Target, an acyltransferase from Bacteroidaceae (possibly a single domain of it): MLSYNTQGNQFKCHGFLLHTSIKIRGKNNQLIIGKGVKINNAKIVISGTNNKLIIHENVVFHEGGRVKLEDEENLIEIGENSDFVDCFFAVSDCKSKVVIGRDCMFSAKIIIRNSDVHSILNEHNERINPARDTIIGDRVWVGYGVNILKGVHIGNDAVIGTQSVVAGDVFAGCVAVGNPAKVVKSGVHWCRERI

Starting binder, a nanobody (VHH): QVQLQESGGGLVQAGDSLRLSCAASGRTDSIIYVGWFRQAPGKEREFVAGINMRTGSTHYADFVKGRFTISRDNVKNTVYLQMNSLKPEDTAVYYCAAEALRPGSRRLYIEIYWGQGTQVTVSS

Predicted starting complex, target first:
């Protein structure tokens, strides 16, 4: 089900959508869905001004998910061949991004943020918790129920264990678990096969 | 392109201190994270410490907490590992590694660069 206005908003889809709702509101927002993309049972809402959602080729949303992309000048970009069972991309505030590399494998009940949404103020009424870019590299495996908080960097080939809260960076080839997630192993890579 | 050069390794006695340096050259403004790793003979390479080059936030493996301190000098594009109270089990080749953002024709990539390593030997 598709609903959007024409105030400079752009929707380009070269993929396949099944049981998926798309709402694009506001001004000059972009949704670009690449070739071979399959999105099942998802809800995508883009609102505000100058926001972009770019989904590169062969990305799969297997069993649901949500995108809430709002406010101003925010970007979500998902690299080719990455797949997601059920992920919530919650992106708001301004001039910030969530970037995910290629060949990633994300499980279900995952939340990814760039922002705390609401303001925390100091004694002078100045906001002290701005949005920060969340950057996830290539070939990252994210387990069930993980929360990825604003501003974290997860390097290539990293593995995030089930139910973890990623509040700090995880270097490439590391396994991190817990709340907050901490590195427990390094120098690894993973594969989809049960060998 | 980013190039990394480690220095500061050597032979010391148990209880001594050493300071390792990792000097970065090339597109150093693209570096987002620098980590120290070590590999002892017959063992897997393991994470020691890391620093986020954008925020200054630091992370340490449990086995080195309290003895090692990672720091940076952004003017010199150098990351340091201060190693205090060294033990024979700290004997290893120490590597620095950097993760850097590289714009591609279609999207942003993360590249990983490794130094050549520097030997640290702690005699009993």
């Amino acid at each position: 089900m598709l609903s959007y206005n024409t105030q400079g908003n752009q929707f380009k889809c070269h993929g396949f959508l099944l049981h998926t709702s798309i709402k694009i509101r506001g001004k000059n927002n972009q949704l670009i869905i690449g070739k071979g993309v399959k999105i099942n049972n998802a809800k995508i809402v883009i609102s505000g001004t100058n926001n972009k959602l770019i989904i590169h080729e062969n990305v799969v949303f297997h069993e649901g998910g949500r995108v809430k992309l709002e406010d101003e000048e925010n970007l979500i970009e998902i690299g080719e061949n990455s797949d997601f069972v059920d992920c919530f991309f919650a992106v708001s505030d301004c001039k910030s991004k969530v970037v995910i590399g290629r060949d990633c494998m994300f499980s279900a009940k995952i939340i990814i943020r760039n922002s705390d949404v609401h303001s925390i103020l100091n004694e002078h009424n100045e906001r002290i918790n701005p949005a920060r870019d969340t950057i996830i590299g290539d070939r990252v495996w994210v387990g069930y129920g993980v929360n990825i908080l604003k501003g974290v960097h997860i390097g290539n080939d990293a593995v995030i264990g089930t139910q973890s809260v990623v509040a700090g960076d995880v270097f490439a080839g590391c396994v991190a678990v817990g709340n907050p997630a901490k590195v427990v192993k390094s120098g690894v890579h993973w594969c989809r096969e049960r060998i | 392109q980013v190039q990394l050069q480690e220095s500061g390794g050597g032979l010391v006695q148990a209880g001594d201190s050493l300071r390792l340096s990792c000097a970065a050259s090339g597109r150093t403004d693209s570096i987002i994270y620098v980590g120290w790793f070590r590999q002892a003979p017959g063992k897997e390479r393991e994470f020691v410490a890391g620093i986020n080059m954008r925020t200054g936030s630091t992370h340490y493996a449990d086995f080195v907490k309290g003895r090692f301190t990672i720091s940076r000098d952004n003017v010199k594009n150098t990351v340091y590992l201060q190693m205090n109270s060294l033990k024979p089990e700290d004997t290893a080749v120490y590597y620095c590694a950097a993760e850097a953002l590289r714009p591609g024709s279609r999207r942003l990539y993360i590249e990983i660069y490794w130094g050549q390593g520097t030997q640290v030997t702690v005699s009993s």

Residues are numbered sequentially along each chain, not by an antibody scheme. The site spans strands and loops of the target. Target Phe171 lies against binder Tyr33, Phe37, Ala97 and Glu99, while target Asp169 meets binder Tyr33, Asn52 and His59. The binder's CDR3 also reaches target Ile135, His153, Asn156 and Ala172, and its Arg106 and Arg107 form salt bridges to target Glu57, Glu80 and Asp138. All structures and effects on binding described here are computed, not measured.

Step 1 makes the change Ile32Leu in CDR1, where the isoleucine rests against target His153. Predicted affinity falls, and the starting design is retained. The variant cannot be placed reliably on the target, so its contacts are unknown. Since the two residues are equal in size, the branching of isoleucine may matter here.

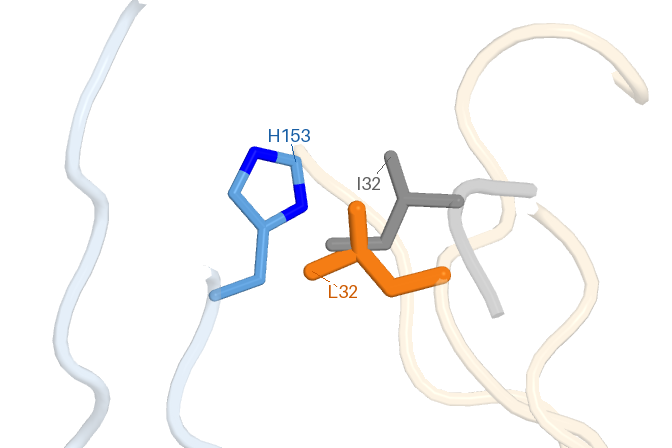
Ile32Leu beside target His153, with the old side chain in gray, the new one in orange and target residues in blue. Dashes in these pictures mark polar contacts in a single prediction; only those that persist from model to model count as bonds in the text.

Step 2 introduces Gly35Phe in CDR1, at a glycine that only grazes target Phe171. The variant is a much poorer predicted binder and is set aside. No dependable binding geometry emerges, but a plausible reading is that a ring does not fit in the space next to target Phe171.

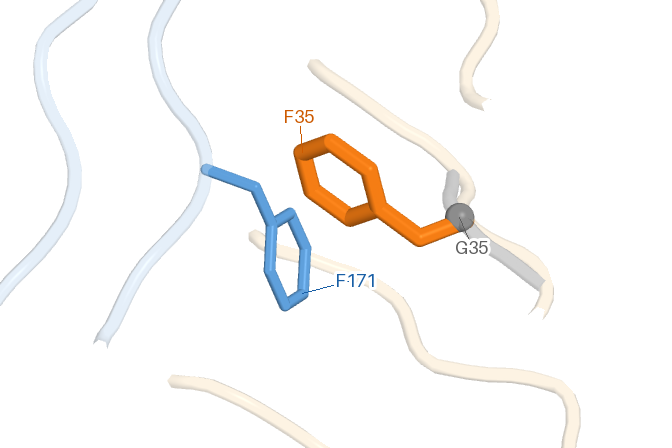
Gly35Phe overlaid on the earlier design's pose, with target Phe171.

Step 3 tests Pro103Arg in CDR3, where the proline has no consistent contact with the target. Predicted affinity rises sharply, and this becomes the best design so far. The arginine has no lasting partner either, but contacts shift elsewhere. Binder Arg54 gains a salt bridge to target Asp133, binder Leu108 gains a backbone hydrogen bond to target Glu77, and binder Arg107 settles against target His56, which loses its hydrogen bond to binder Arg106. The benefit is probably indirect: proline restricts the backbone, and replacing it may let the loop sit better.

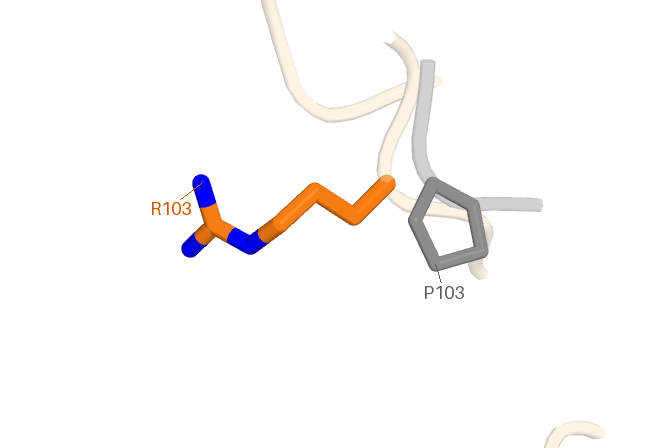
Pro103Arg, with no target residue near enough to be drawn.

Step 4 applies Ala97Leu at the base of CDR3, where the alanine touches target Phe171. The change is computed to be strongly unfavorable and is dropped. Leucine still meets that ring, but binder Glu99 loses its hydrogen bond to the backbone of target Ala172. The extra bulk may crowd this part of the interface.

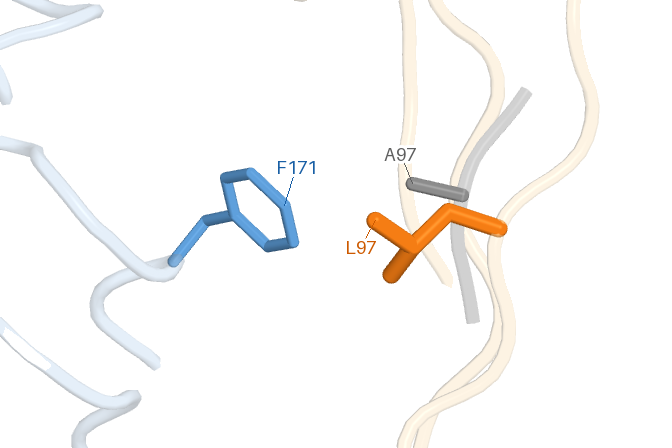
Ala97Leu next to target Phe171.

Step 5 returns to the glycine at the edge of target Phe171, with Gly35Arg. This is predicted to destabilize the complex greatly, so glycine stays. Arginine lies against the ring, while binder Phe37 loses contact with it. Binder Phe47 also loses its backbone hydrogen bond to target Ser186, and binder His59 parts from target Asp169. Together with step 2, this suggests too little room for a large side chain, whether aromatic or charged.

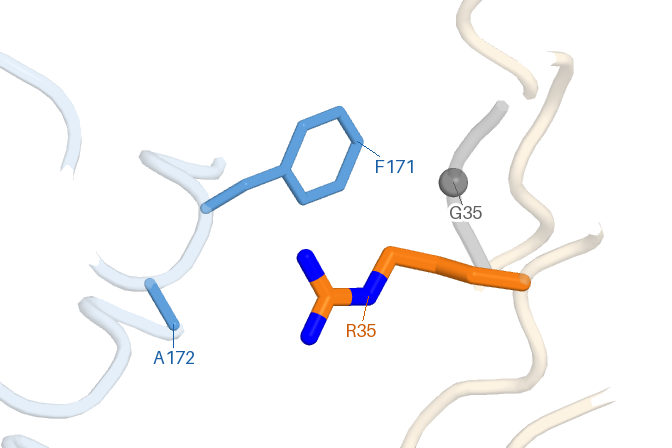
Gly35Arg with target Phe171 and Ala172.

Step 6 makes the change Tyr33Met in CDR1, where the tyrosine contacts target Asp169 and Phe171. The variant is a better predicted binder and is carried forward. Methionine keeps both contacts and adds target His153, and binder His59 gains a hydrogen bond to target Asp169. A flexible, mostly nonpolar chain may follow this surface more closely than a rigid ring.

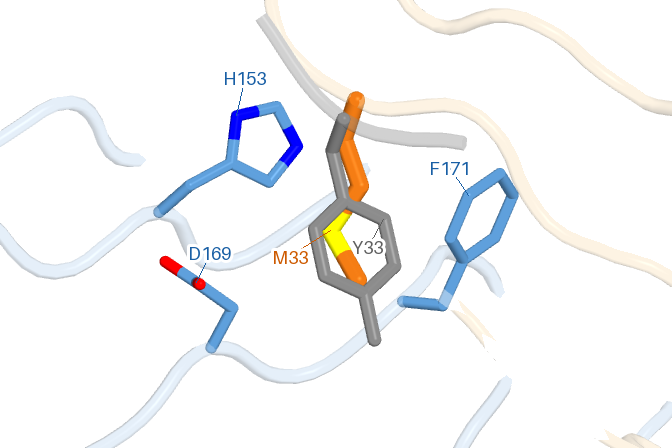
Tyr33Met among target His153, Asp169 and Phe171.

Step 7 introduces Glu99Leu in CDR3. The glutamate sits against target Ala172 and hydrogen-bonds to its backbone. Predicted affinity falls steeply, and the change is discarded. Leucine touches target Phe171 but cannot make that bond, and binder His59 loses both its contact with target Gly168 and its hydrogen bond to target Asp169. Nonpolar contact apparently cannot replace the polar anchor.

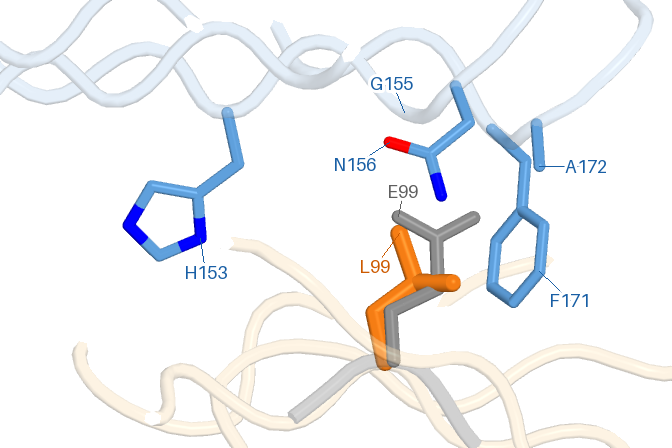
Glu99Leu with target His153, Gly155, Asn156, Phe171 and Ala172.

Step 8 tests Arg54Lys in CDR2, where the arginine now only brushes target Asp133 and Gly151. Predicted binding is essentially unchanged, and arginine is retained. Lysine makes no persistent contact, which suggests that these marginal contacts contribute little.

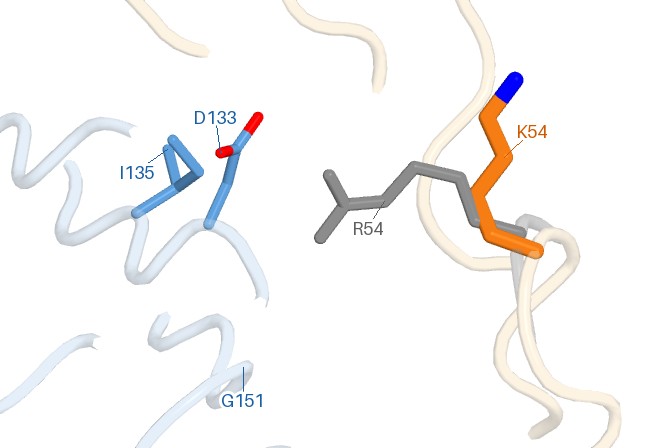
Arg54Lys near target Asp133, Ile135 and Gly151.

Step 9 applies Glu99Arg to the glutamate bonded to the backbone of target Ala172. The change is predicted to impair binding severely and is not kept. The variant's placement is too uncertain to assign contacts. Arginine's side chain cannot accept a hydrogen bond from a backbone amide, so it may share leucine's shortcoming while adding length and reversing the charge.

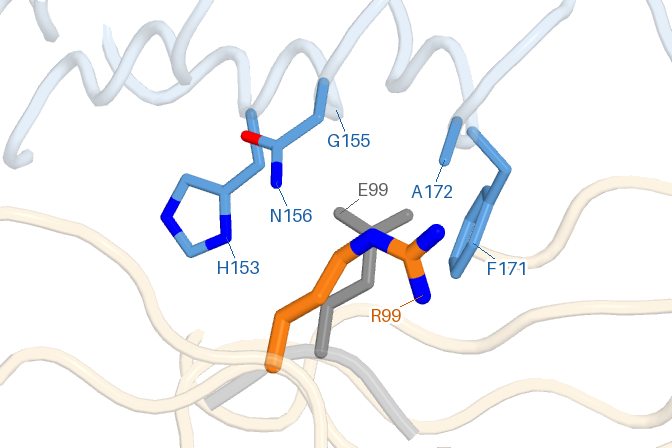
Glu99Arg with target His153, Gly155, Asn156, Phe171 and Ala172.

Step 10 introduces Ala97Tyr, at an alanine with no regular target contact in the best design so far. The variant is a poorer predicted binder, so alanine remains. Tyrosine reaches target Phe171 and Ala172, and these added contacts do not explain the decline. As with leucine, the position may simply suit a small residue.

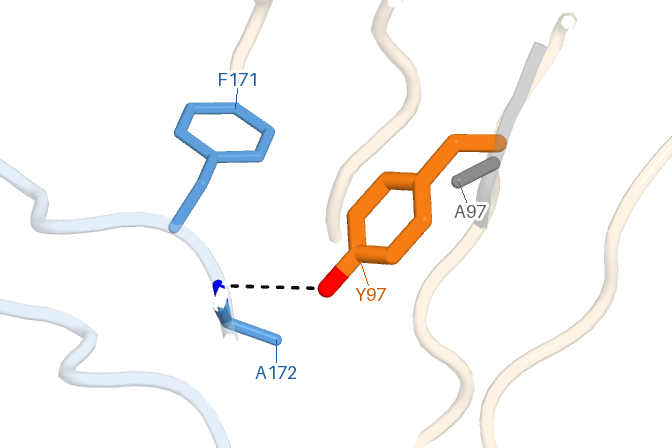
Ala97Tyr beside target Phe171 and Ala172.

Step 11 makes the change Arg54His, again at the arginine that skims target Asp133 and Gly151. Predicted affinity holds about level, and the change is not adopted. Histidine, like lysine, finds no stable partner, consistent with a peripheral position.

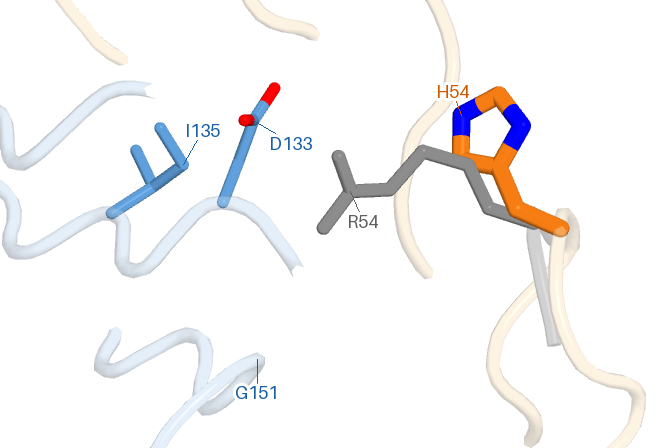
Arg54His near target Asp133, Ile135 and Gly151.

Step 12 tests Leu101Lys in CDR3, where the leucine lies against target Ile135. The change is computed to be highly unfavorable, and leucine stays. Lysine makes no sustained contact. Binder Ile110 also leaves target Ile135, and binder Leu108 loses its backbone hydrogen bond to target Glu77 and its contact with target Lys97. A charge probably disrupts the small hydrophobic cluster around target Ile135, and nearby target Lys97 may add repulsion.

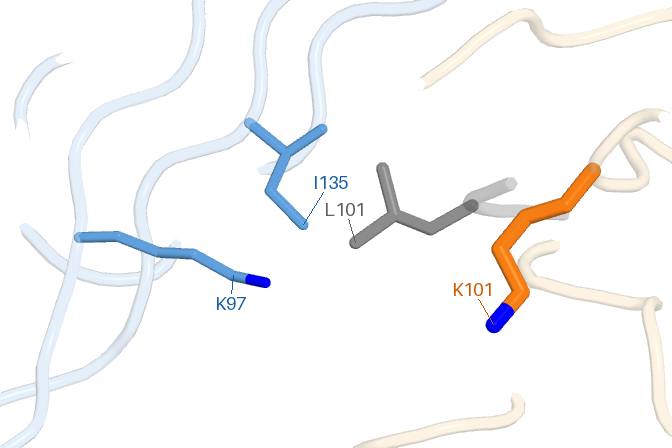
Leu101Lys with target Lys97 and Ile135.

Step 13 applies Ile112Asp in CDR3, where the isoleucine makes only glancing contact with target Ala172. The change is predicted to stabilize the complex and joins the best design so far. Aspartate forms a hydrogen bond to target Asn156. The gain likely comes from trading an underused nonpolar group for a short acceptor with a partner in reach.

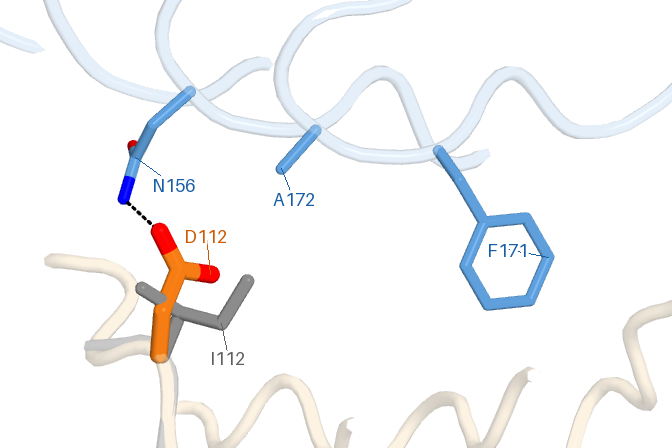
Ile112Asp with target Asn156, Phe171 and Ala172.

Step 14 introduces Ile110Leu in CDR3. The isoleucine contacts target Ile135 and Gly137 and makes a backbone hydrogen bond to target Asn156. The computed effect is neutral, and isoleucine is retained. Leucine preserves all these interactions, and binder Glu99 gains packing against target Ala172. Either isomer seems to cover this patch adequately.

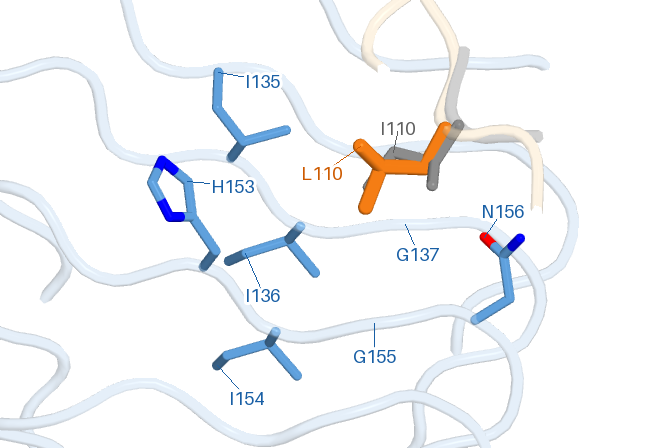
Ile110Leu among target residues including Ile135, Gly137, His153 and Asn156.

Step 15 tests Glu99Arg with binder Asp112 now present. Here the glutamate touches target Phe171 and still bonds to the backbone of target Ala172. Predicted affinity falls markedly, and glutamate is kept. Arginine instead lies against target Gly155. Hydrogen bonds from binder Asn52 to target Asp169 and from binder Leu108 to target Glu77 disappear, binder Arg107 leaves target Arg102, and binder Arg54 approaches the like-charged target Lys97. Losing the anchor appears to shift the wider interface.

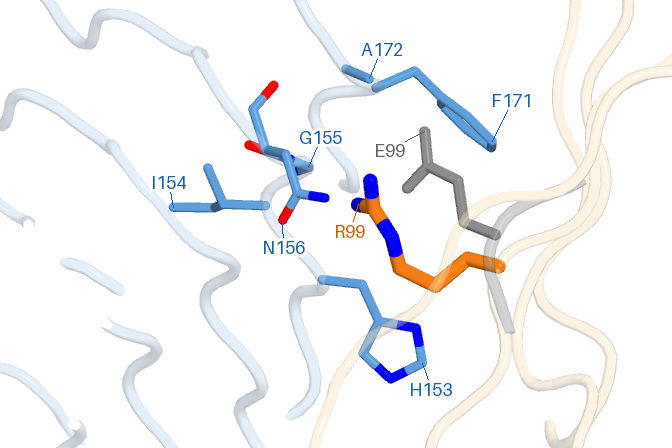
Glu99Arg among target residues including His153, Gly155, Phe171 and Ala172.

The best design overall carries Tyr33Met, Pro103Arg and Ile112Asp. It is a far better predicted binder than the starting nanobody, and its interface is modelled with confidence.

Final binder: QVQLQESGGGLVQAGDSLRLSCAASGRTDSIIMVGWFRQAPGKEREFVAGINMRTGSTHYADFVKGRFTISRDNVKNTVYLQMNSLKPEDTAVYYCAAEALRRGSRRLYIEDYWGQGTQVTVSS

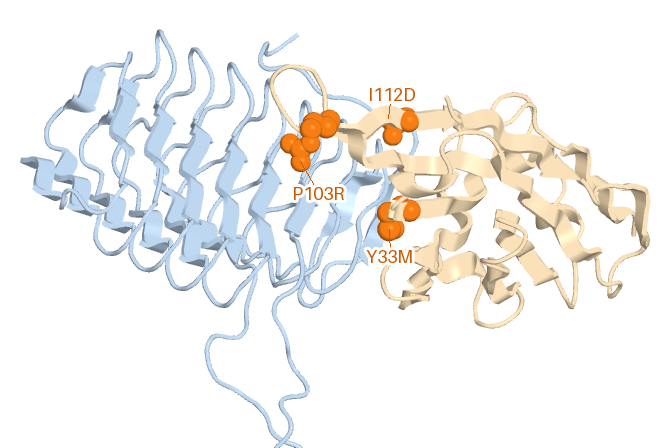
The whole final complex, with the target in pale blue, the binder in pale orange and the side chains that differ from the start as orange spheres.

The predictions favor a binder that surrounds target Phe171 with nonpolar side chains without crowding it. Binder Met33, Phe37 and Phe47 supply the packing, while positions 35 and 97 stay small. Glutamate is favored at binder position 99, where it bonds to the backbone of target Ala172, as is aspartate at 112, facing target Asn156. Target Ile135 calls for aliphatic partners, with leucine at binder position 101 and either isoleucine or leucine at 110. Isoleucine is preferred to leucine at binder position 32, and arginine to proline at 103, perhaps through loop shape, whereas 54 tolerates lysine or histidine.

The modelled interface also pairs binder Asn52 and His59 with target Asp169, and binder Arg106 and Arg107 with the acidic target residues Glu57, Glu80 and Asp138, although no step varies these positions. The changes that the predictions most clearly disfavor are bulk at binder positions 35 and 97, a positive charge at 101, and loss of the hydrogen-bond acceptor at 99.